# Reviewing a helical minibinder against a cupin domain

The surface this binder covers is made mostly of strands and loops, with hydrophobic side chains lying among charged ones. It belongs to a cupin type-2 domain-containing protein from Bacillota. Every structure here is computed, and every verdict rests on a predicted interface rather than a measured affinity.

Target sequence: MAITRHERISAENRFGGSGTIHIEKLLGPAELDGKCAMYARVTIPPHASMGLHRHEGNTETYHILSGRARYNDNGTEVEIGPGTTTFCGDGEAHAIENISDNEDLVFMALVINK

Starting binder, 88 residues: SRSLRSAERRLLRFLERAGVDDASRERFIRIFNRLLARLTEGEESSAEVFEDLLNILEQLDLQYDFSDEDKDEFEAIARQALRLLQAR

Predicted starting complex, target first:
């Protein structure tokens, strides 16, 4: 089928982060075909976060669509905004926090299997 | 006797029952064994390896939408594997 149904889930305290984040999985397992673990649009409300986690056997890319984030790259924090692309490699760790008081952080997430 | 192969077979059966595709099952078995090796090689403690395995469960849950029973089974497999390594 050419048009997919979006499954939206909410995750509380993901990887030990704060608050609840929302994940719209844009492709199901059949479309991903074992090549990627996920292709999603993630929404993180003000001051919510996804905690530091390590990727094993895959990599993850974020592409920021809107909002402001504090991104942890293997222990080093940097502020990022729209148009920024991040890459967390196999065996590396990252985290992301929405640092805005009143604006959602929205980004695309792509997890590629190794 | 108890061996890591028994924990590995239990993990494989779990992944099959949970609907994980064949290529992904092979990948997760490899990752599982790699994380356990960090314990035997002295790179991480048993608690650190368990936390790494729980992070893997959290990733799989997002991908495959595990039930509470599925999550309990994965944790039991992880604990079994770690106990087997510490008994040696």
């Amino acid at each position: 089928m050419a048009i997919t149904r979006h499954e939206r889930i909410s995750a509380e305290n993901r990887f030990g982060g704060s608050g609840t984040i929302h994940i719209e999985k844009l492709l199901g397992p059949a479309e991903l075909d074992g090549k990627c673990a996920m292709y999603a649009r993630v929404t993180i409300p003000p001051h919510a976060s996804m905690g530091l986690h390590r990727h094993e056997g895959n990599t993850e890319t974020y592409h920021i669509l809107s909002g402001r984030a504090r991104y942890n790259d293997n222990g080093t924090e940097v502020e990022i905004g729209p148009g920024t692309t991040t890459f967390c490699g196999d065996g590396e760790a990252h985290a992301i926090e929405n640092i805005s008081d009143n604006e959602d952080l929205v980004f695309m997430a792509l997890v590629i299997n190794k | 006797s108890r061996s890591l192969r028994s924990a590995e077979r239990r993990l494989l059966r779990f992944l099959e029952r949970a609907g994980v595709d064949d290529a992904s099952r092979e990948r997760f078995i490899r990752i599982f064994n790699r994380l356990l090796a960090r314990l035997t090689e002295g790179e991480e403690s048993s608690a650190e390896v368990f936390e790494d395995l729980l992070n893997i469960l959290e990733q799989l849950d997002l991908q495959y939408d595990f039930s509470d029973e599925d999550k309990d089974e994965f944790e039991a497999i992880a604990r079994q594997a770690l106990r087997l390594l510490q008994a040696r």

Two binder helices meet the target at the start. On helix 2, Ile31, Arg34, Leu35 and Arg38 gather around the target's loop residue Glu56, while Arg27 rests on target Asn113. On helix 3, Asn55, Glu58 and Gln59 touch target Phe15, Leu62 lies against target Ile9, Arg14, Ile23 and Met38, and Gln63 meets target Ala37.

All swaps are in the binder. Each mutant is made from the running best and compared with it.

## Q59A and Q63M

This pair of helix 3 swaps comes out behind in the prediction. Binder Gln59 had rested on target Phe15, and binder Gln63 on target Ala37, but the mutant cannot be placed reliably. Alanine shortens one side chain and methionine removes the other's amide, so either could be responsible.

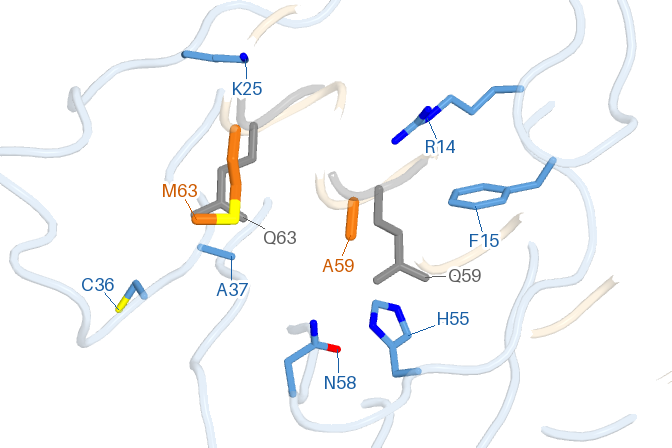
Q59A and Q63M near target Phe15 and Ala37, with old side chains gray, new ones orange and target residues blue. Each close-up shows one of several predicted models, with close polar atoms joined by dashes; the text goes by what most predictions agree on, which may be fewer bonds.

## I31F and N55Q

With I31F in helix 2 and N55Q in helix 3, the modelled interface deteriorates sharply. The original residues lay against target Glu56 and Gly57, and target Phe15, respectively. No dependable arrangement emerges for the mutant. Both replacements are larger, which makes crowding a possible cause.

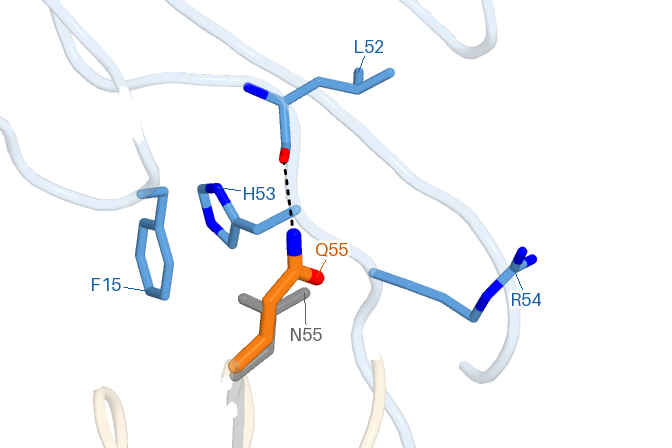
N55Q beside target Phe15, Leu52, His53 and Arg54.

## L62F

On its own, L62F in helix 3 comes out behind in the prediction. The leucine had fitted against target Ile9, Arg14, Ile23 and Met38, and with phenylalanine the binder's position becomes uncertain. This largely hydrophobic patch seems to accommodate a rigid ring poorly.

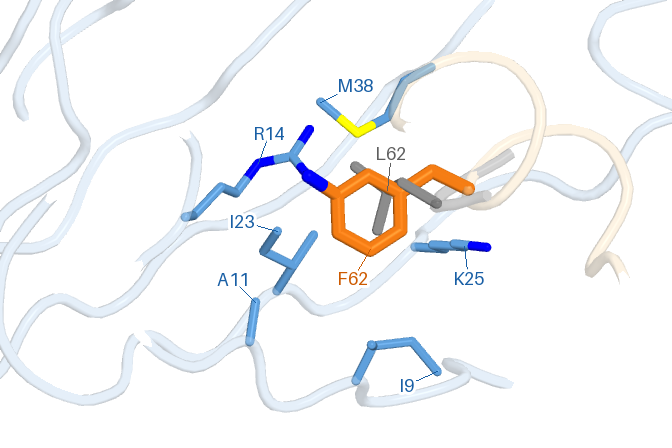
L62F among target Ile9, Arg14, Ile23, Lys25 and Met38.

## Q59R

The single helix 3 swap Q59R falls far behind in the prediction. Glutamine had touched target Phe15, whereas the arginine mutant finds no convincing placement. A longer, positive side chain may be hard to fit in a region flanked by target Arg14 and Arg54.

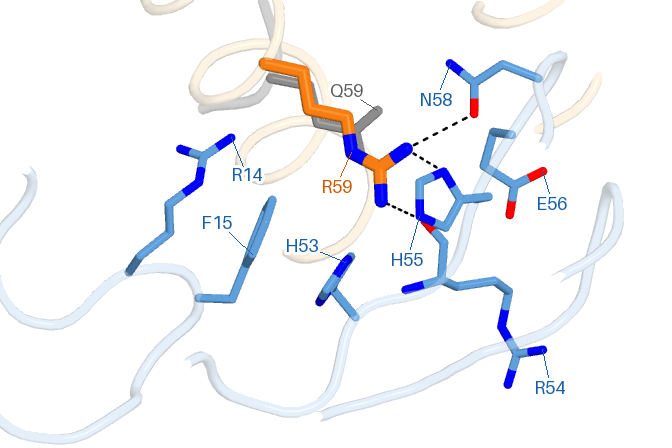
Q59R with target Arg14, Phe15, Arg54 and Glu56.

## E44R and Y64F

The modelled interface improves with E44R and Y64F, and this mutant becomes the running best. Neither old residue had a steady target contact. Binder Arg44, in the loop between helices 2 and 3, now sits near target Arg54, and binder Phe64 on helix 3 grazes target Lys25.

A nearby like charge and a glancing touch do not explain the gain, but changes along helix 3 might. Binder Asn55 gains a hydrogen bond to the backbone of target Arg54, binder Asp61 forms a salt bridge with target Arg14, and binder Leu62 trades target Ile9 for Phe15. Against that, binder Glu58 loses some contact with target Arg14.

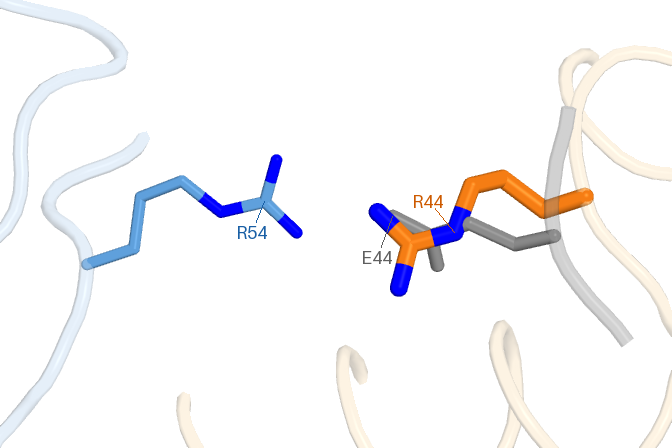
E44R beside target Arg54.

## I31M and D65L

Combining I31M in helix 2 with the loop swap D65L puts the mutant behind in the prediction. Isoleucine had covered target Glu56 and Gly57, while methionine only brushes Glu56. Leucine removes a like charge near target Glu7 but finds no lasting partner. The binder shifts, and its Arg27 loses target Asn113 and Lys114. Poorer packing at binder position 31 may contribute.

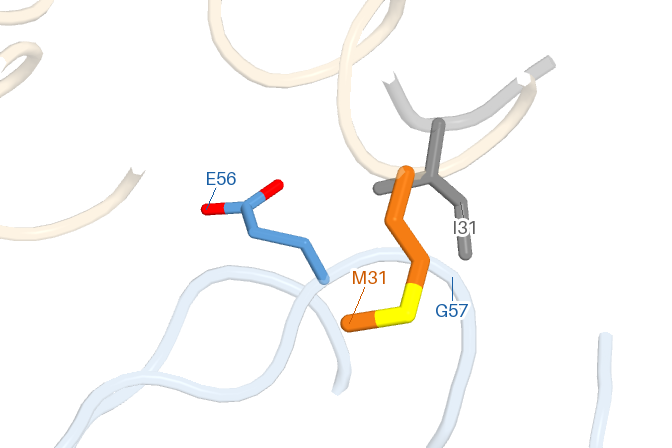
I31M next to target Glu56 and Gly57.

## R34N and L62A

Together, R34N and L62A make the modelled interface deteriorate severely. Binder Arg34 had formed salt bridges with target Glu56 and Asp90, and binder Leu62 had touched target Arg14, Phe15 and Ile23. No trustworthy complex results, plausibly because helix 2 loses a charge just as helix 3 loses hydrophobic bulk.

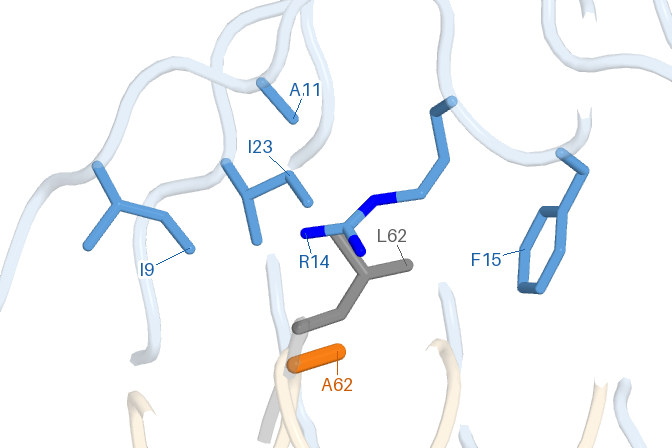
L62A with target Ile9, Arg14, Phe15 and Ile23.

## R27N and F64W

The mutant carrying R27N and F64W comes out far behind in the prediction. Binder Arg27 had reached target Asn113 and hydrogen-bonded to the backbone of target Lys114, while binder Phe64 only skimmed target Lys25. Asparagine may be too short or tryptophan too bulky, but the mutant's placement is too uncertain to tell.

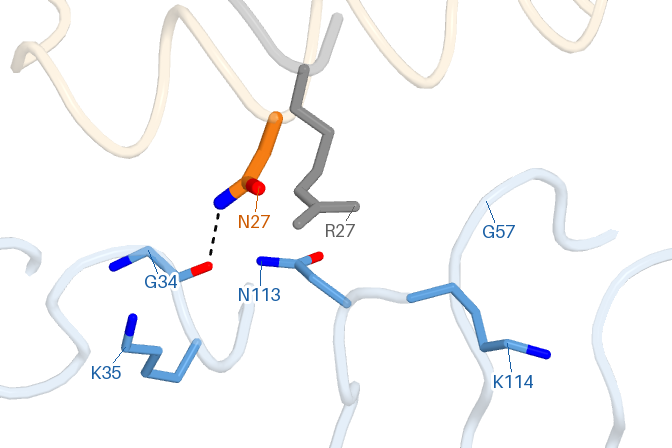
R27N near target Gly34, Asn113 and Lys114.

## N55H

N55H, alone on helix 3, comes out ahead in the prediction and is carried forward. The asparagine's hydrogen bond to the backbone of target Arg54 gives way to histidine packing against target Phe15 and His53. A flat ring probably suits these aromatic neighbours. The gain comes despite losses elsewhere, including the salt bridge from binder Asp61 to target Arg14.

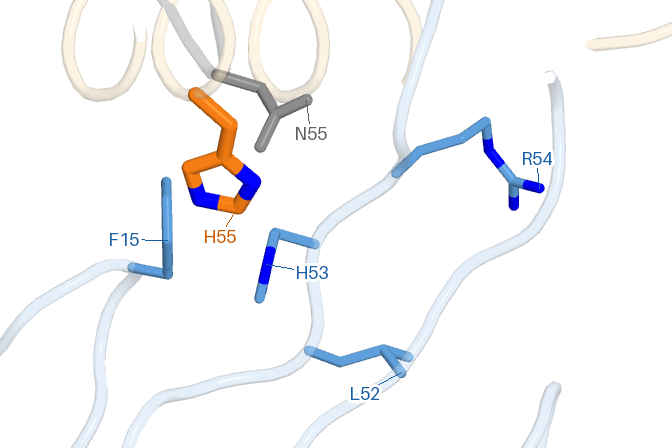
N55H with target Phe15, Leu52, His53 and Arg54.

## R34K and L35K

The modelled interface deteriorates greatly when helix 2 takes R34K and L35K. The arginine had paired with target Glu56 and Asp90, and the leucine had leaned on that same glutamate. With two lysines, the binder has no well-defined position. Positive charge alone appears insufficient at this acidic patch, where shape and packing may matter too.

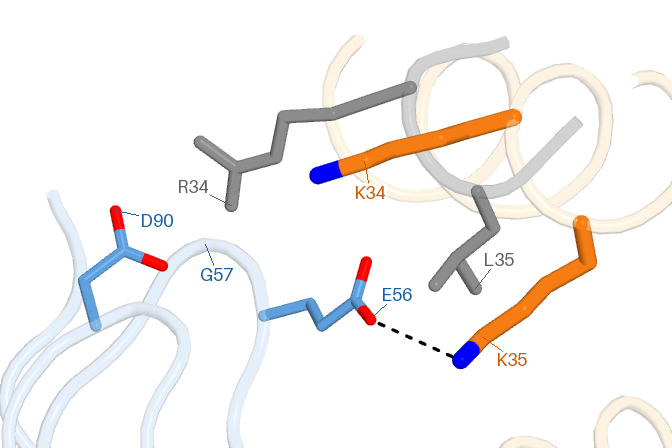
R34K and L35K facing target Glu56, Gly57 and Asp90.

## R27S and R34Y

R27S with R34Y also lands far behind in the prediction. Helix 2 gives up one arginine that reached target Asn113 and Lys114 and another that bridged to target Glu56 and Asp90. The new contacts cannot be read with confidence, but serine lacks the reach of the first, and tyrosine the charge of the second.

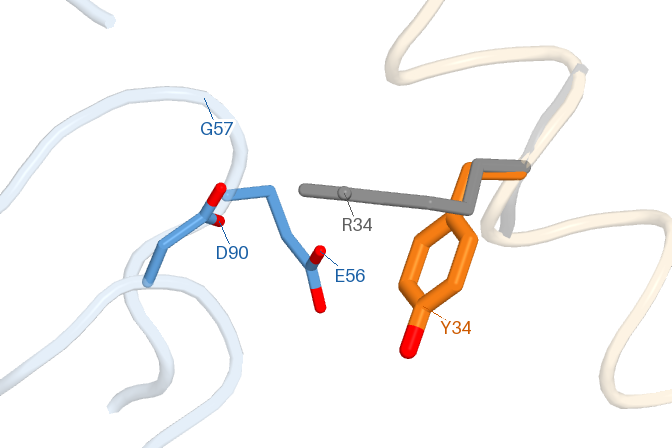
R34Y, laid onto the earlier design's pose, with target Glu56, Gly57 and Asp90.

## L62V and D65S

With L62V and D65S, the modelled interface improves, and both swaps join the running best. Binder Val62 keeps the leucine's contacts with target Ile9 and Lys25, including the backbone hydrogen bond to the lysine, but lets go of target Ile23 and Met38. Binder loop position 65 has no steady contact before or after.

Elsewhere, binder Arg34 and Arg38 settle against target Glu56 and binder Arg44 gains a salt bridge to it, while binder Ile56 loses touch with it. The smaller valine may let the binder seat differently, although its effect cannot be separated from the serine's.

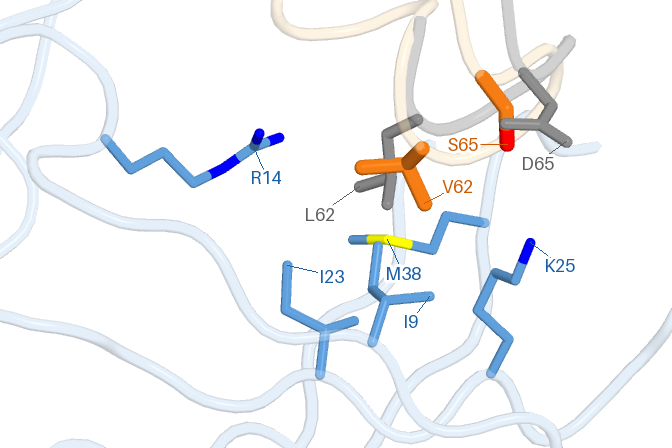
L62V and D65S with target Ile9, Ile23, Lys25 and Met38.

## D22E and L35V

The helix 2 swaps D22E and L35V leave the prediction about level, so neither is kept. Binder position 22 has no regular partner with either acid, and valine touches target Glu56 as leucine did. That glutamate regains binder Ile56 but loses its packing with binder Arg34 and its salt bridge with binder Arg44. A somewhat smaller hydrophobic residue seems acceptable at position 35.

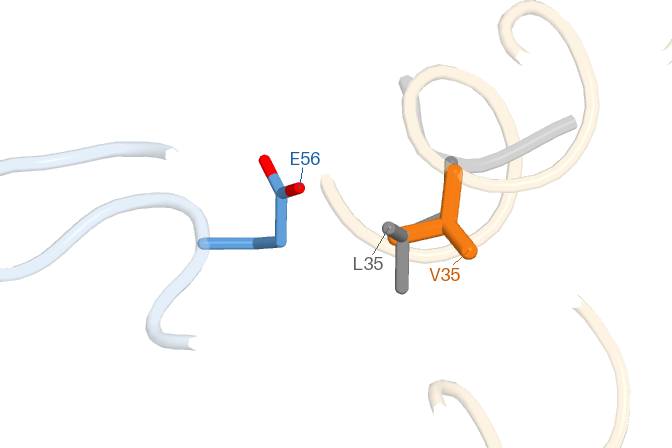
L35V beside target Glu56.

## R27F and Q63K

Pairing R27F with Q63K sends the mutant far behind in the prediction. Binder Arg27 had hydrogen-bonded to the backbone of target Gly34 and rested on target Asn113, while binder Gln63 met target Ala37. No clear docking remains. Phenylalanine's side chain cannot make that hydrogen bond, and lysine may be unwelcome near target Lys25.

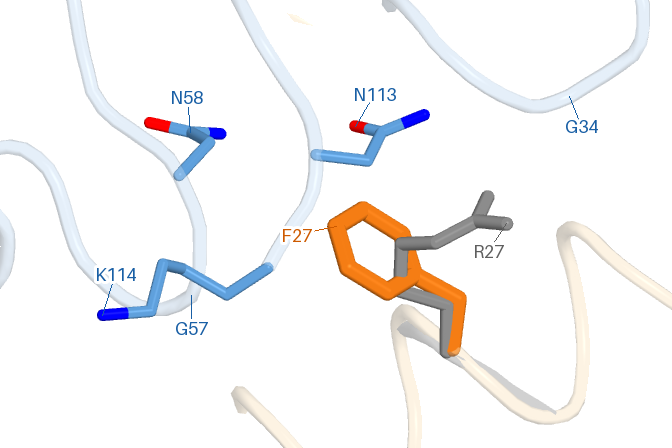
R27F, overlaid on the earlier design's pose, near target Gly34, Asn113 and Lys114.

## E58R and Q63K

A large deterioration of the modelled interface follows E58R and Q63K on helix 3. Binder Glu58 had both packed against and hydrogen-bonded with target Arg14 and Phe15, and binder Gln63 had touched target Ala37. The mutant's orientation is unresolved. Repulsion is a reasonable guess, since the swaps add positive charge near target Arg14 and Lys25.

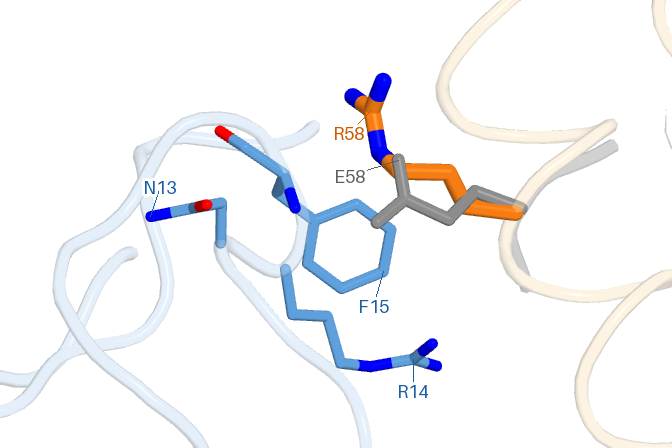
E58R, placed on the earlier design's pose, with target Asn13, Arg14 and Phe15.

## Q63F and E75K

The prediction puts Q63F with E75K far behind the running best. Binder Gln63 had sat against target Ala37, whereas binder Glu75 on helix 4 had no stable target contact. Crowding by the new ring is the more direct explanation, but without a reliable model of the complex, the charge reversal cannot be excluded.

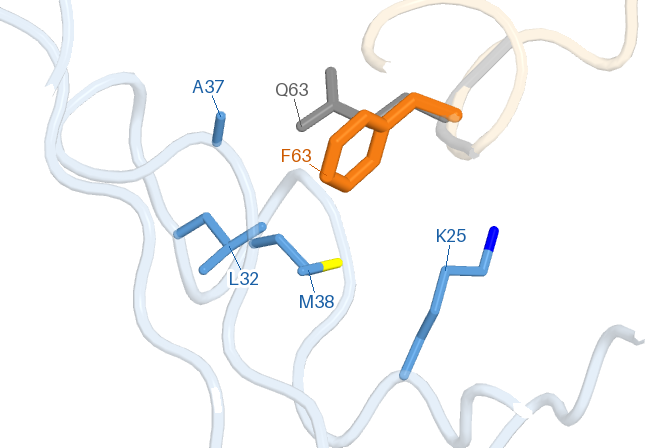
Q63F, laid onto the earlier design's pose, among target Lys25, Leu32, Ala37 and Met38.

## R38K and E58L

The modelled interface deteriorates with R38K in helix 2 and E58L in helix 3. Lysine keeps the salt bridge to target Glu56 but not the arginine's packing, and binder Arg44 loses its own bridge to that residue. Leucine still touches target Phe15 and keeps the backbone hydrogen bond to target Arg14. However, it no longer packs against that arginine or bonds to the phenylalanine's backbone. Each replacement seems to do only part of the original's job.

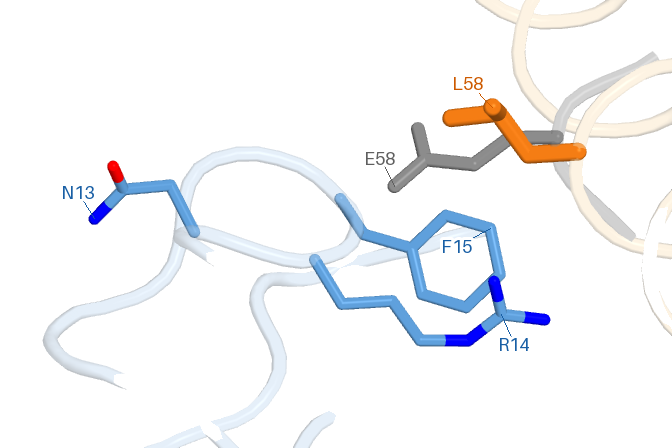
E58L beside target Asn13, Arg14 and Phe15.

## R34H and R44F

R34H and R44F together come out far behind in the prediction. Binder Arg34 had lain against target Glu56. Binder Arg44 had formed a salt bridge with that glutamate, packed against target Arg54 and hydrogen-bonded to the backbone of target Gly91. The mutant has no credible placement, perhaps because it withdraws positive charge and hydrogen-bond donors from an acidic site.

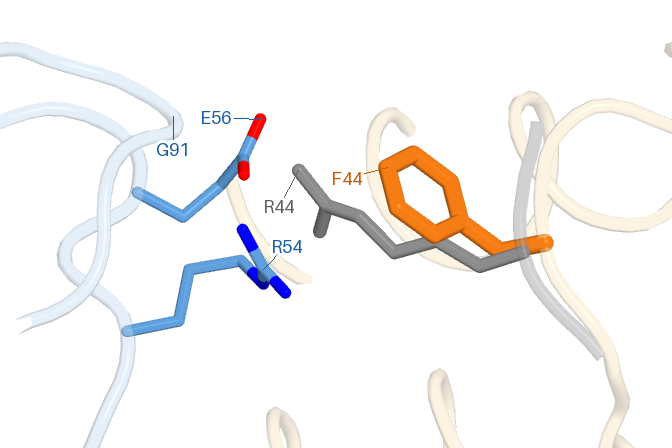
R44F, overlaid on the earlier design's pose, with target Arg54, Glu56 and Gly91.

## L35A

Under the single helix 2 swap L35A, the modelled interface deteriorates sharply. Leucine had pressed against target Glu56, and alanine makes no steady contact. Binder Arg34 and Arg38 also stop packing against that glutamate, and binder Ile31 loses target Gly57. New helix 3 contacts, including a hydrogen bond from binder His55 to the backbone of target Leu52, do not compensate. Since valine was tolerated, position 35 probably needs enough hydrophobic bulk to seat its neighbours on the target loop.

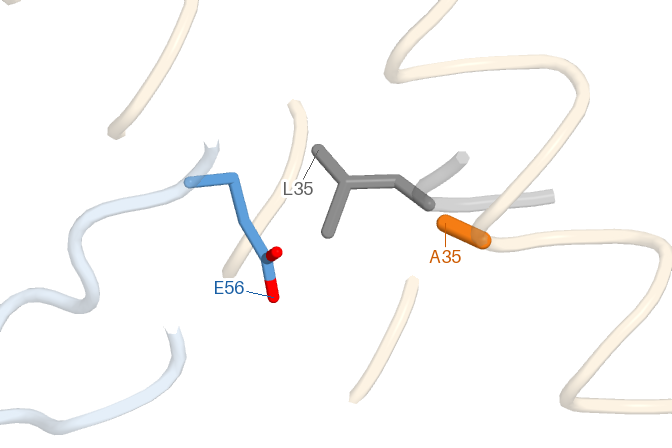
L35A beside target Glu56.

## The resulting design

The best design overall carries E44R, N55H, L62V, Y64F and D65S. It comes out far ahead of the start in the prediction, and its interface is modelled with confidence.

Its sequence: SRSLRSAERRLLRFLERAGVDDASRERFIRIFNRLLARLTEGERSSAEVFEDLLHILEQLDVQFSFSDEDKDEFEAIARQALRLLQAR

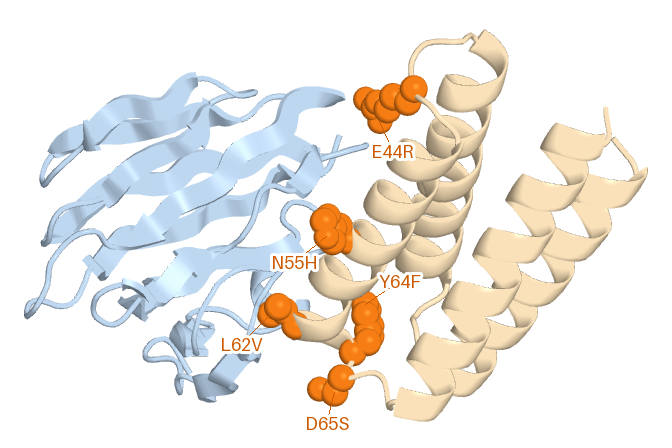
The whole final complex, with the target pale blue, the binder pale orange and the side chains that differ from the start as orange spheres.

## What this target wants from a binder

Around target Glu56, the predictions favor arginines supported by aliphatic side chains. Binder Arg38 and Arg44 supply salt bridges, while binder Ile31, Arg34 and Leu35 supply packing. Position 35 appears to accept valine, but alanine is costly. Nearby, binder Arg27 reaches target Gly34 and Asn113. Every mutant that replaces one of these arginines falls behind, although each carries two swaps, so the value of any one arginine remains an inference.

Around target Phe15, the predictions favor histidine at binder position 55, the only gain traced to a single swap. Beside it, binder Glu58 and Gln59 combine packing with hydrogen bonds to the target backbone, and binder Asp52, never varied, forms a salt bridge with target Arg54. On the target's strands, they favor a modest aliphatic residue at binder position 62, with valine ahead when accompanied by Ser65, and keeping binder Gln63 against target Ala37.

The clearest swaps to avoid are L35A, Q59R and L62F, each unfavorable by itself in the prediction. With less certainty, the paired swaps argue against larger or more flexible residues at binder position 31, positive charge at 58 or 63, and an aromatic ring at 63.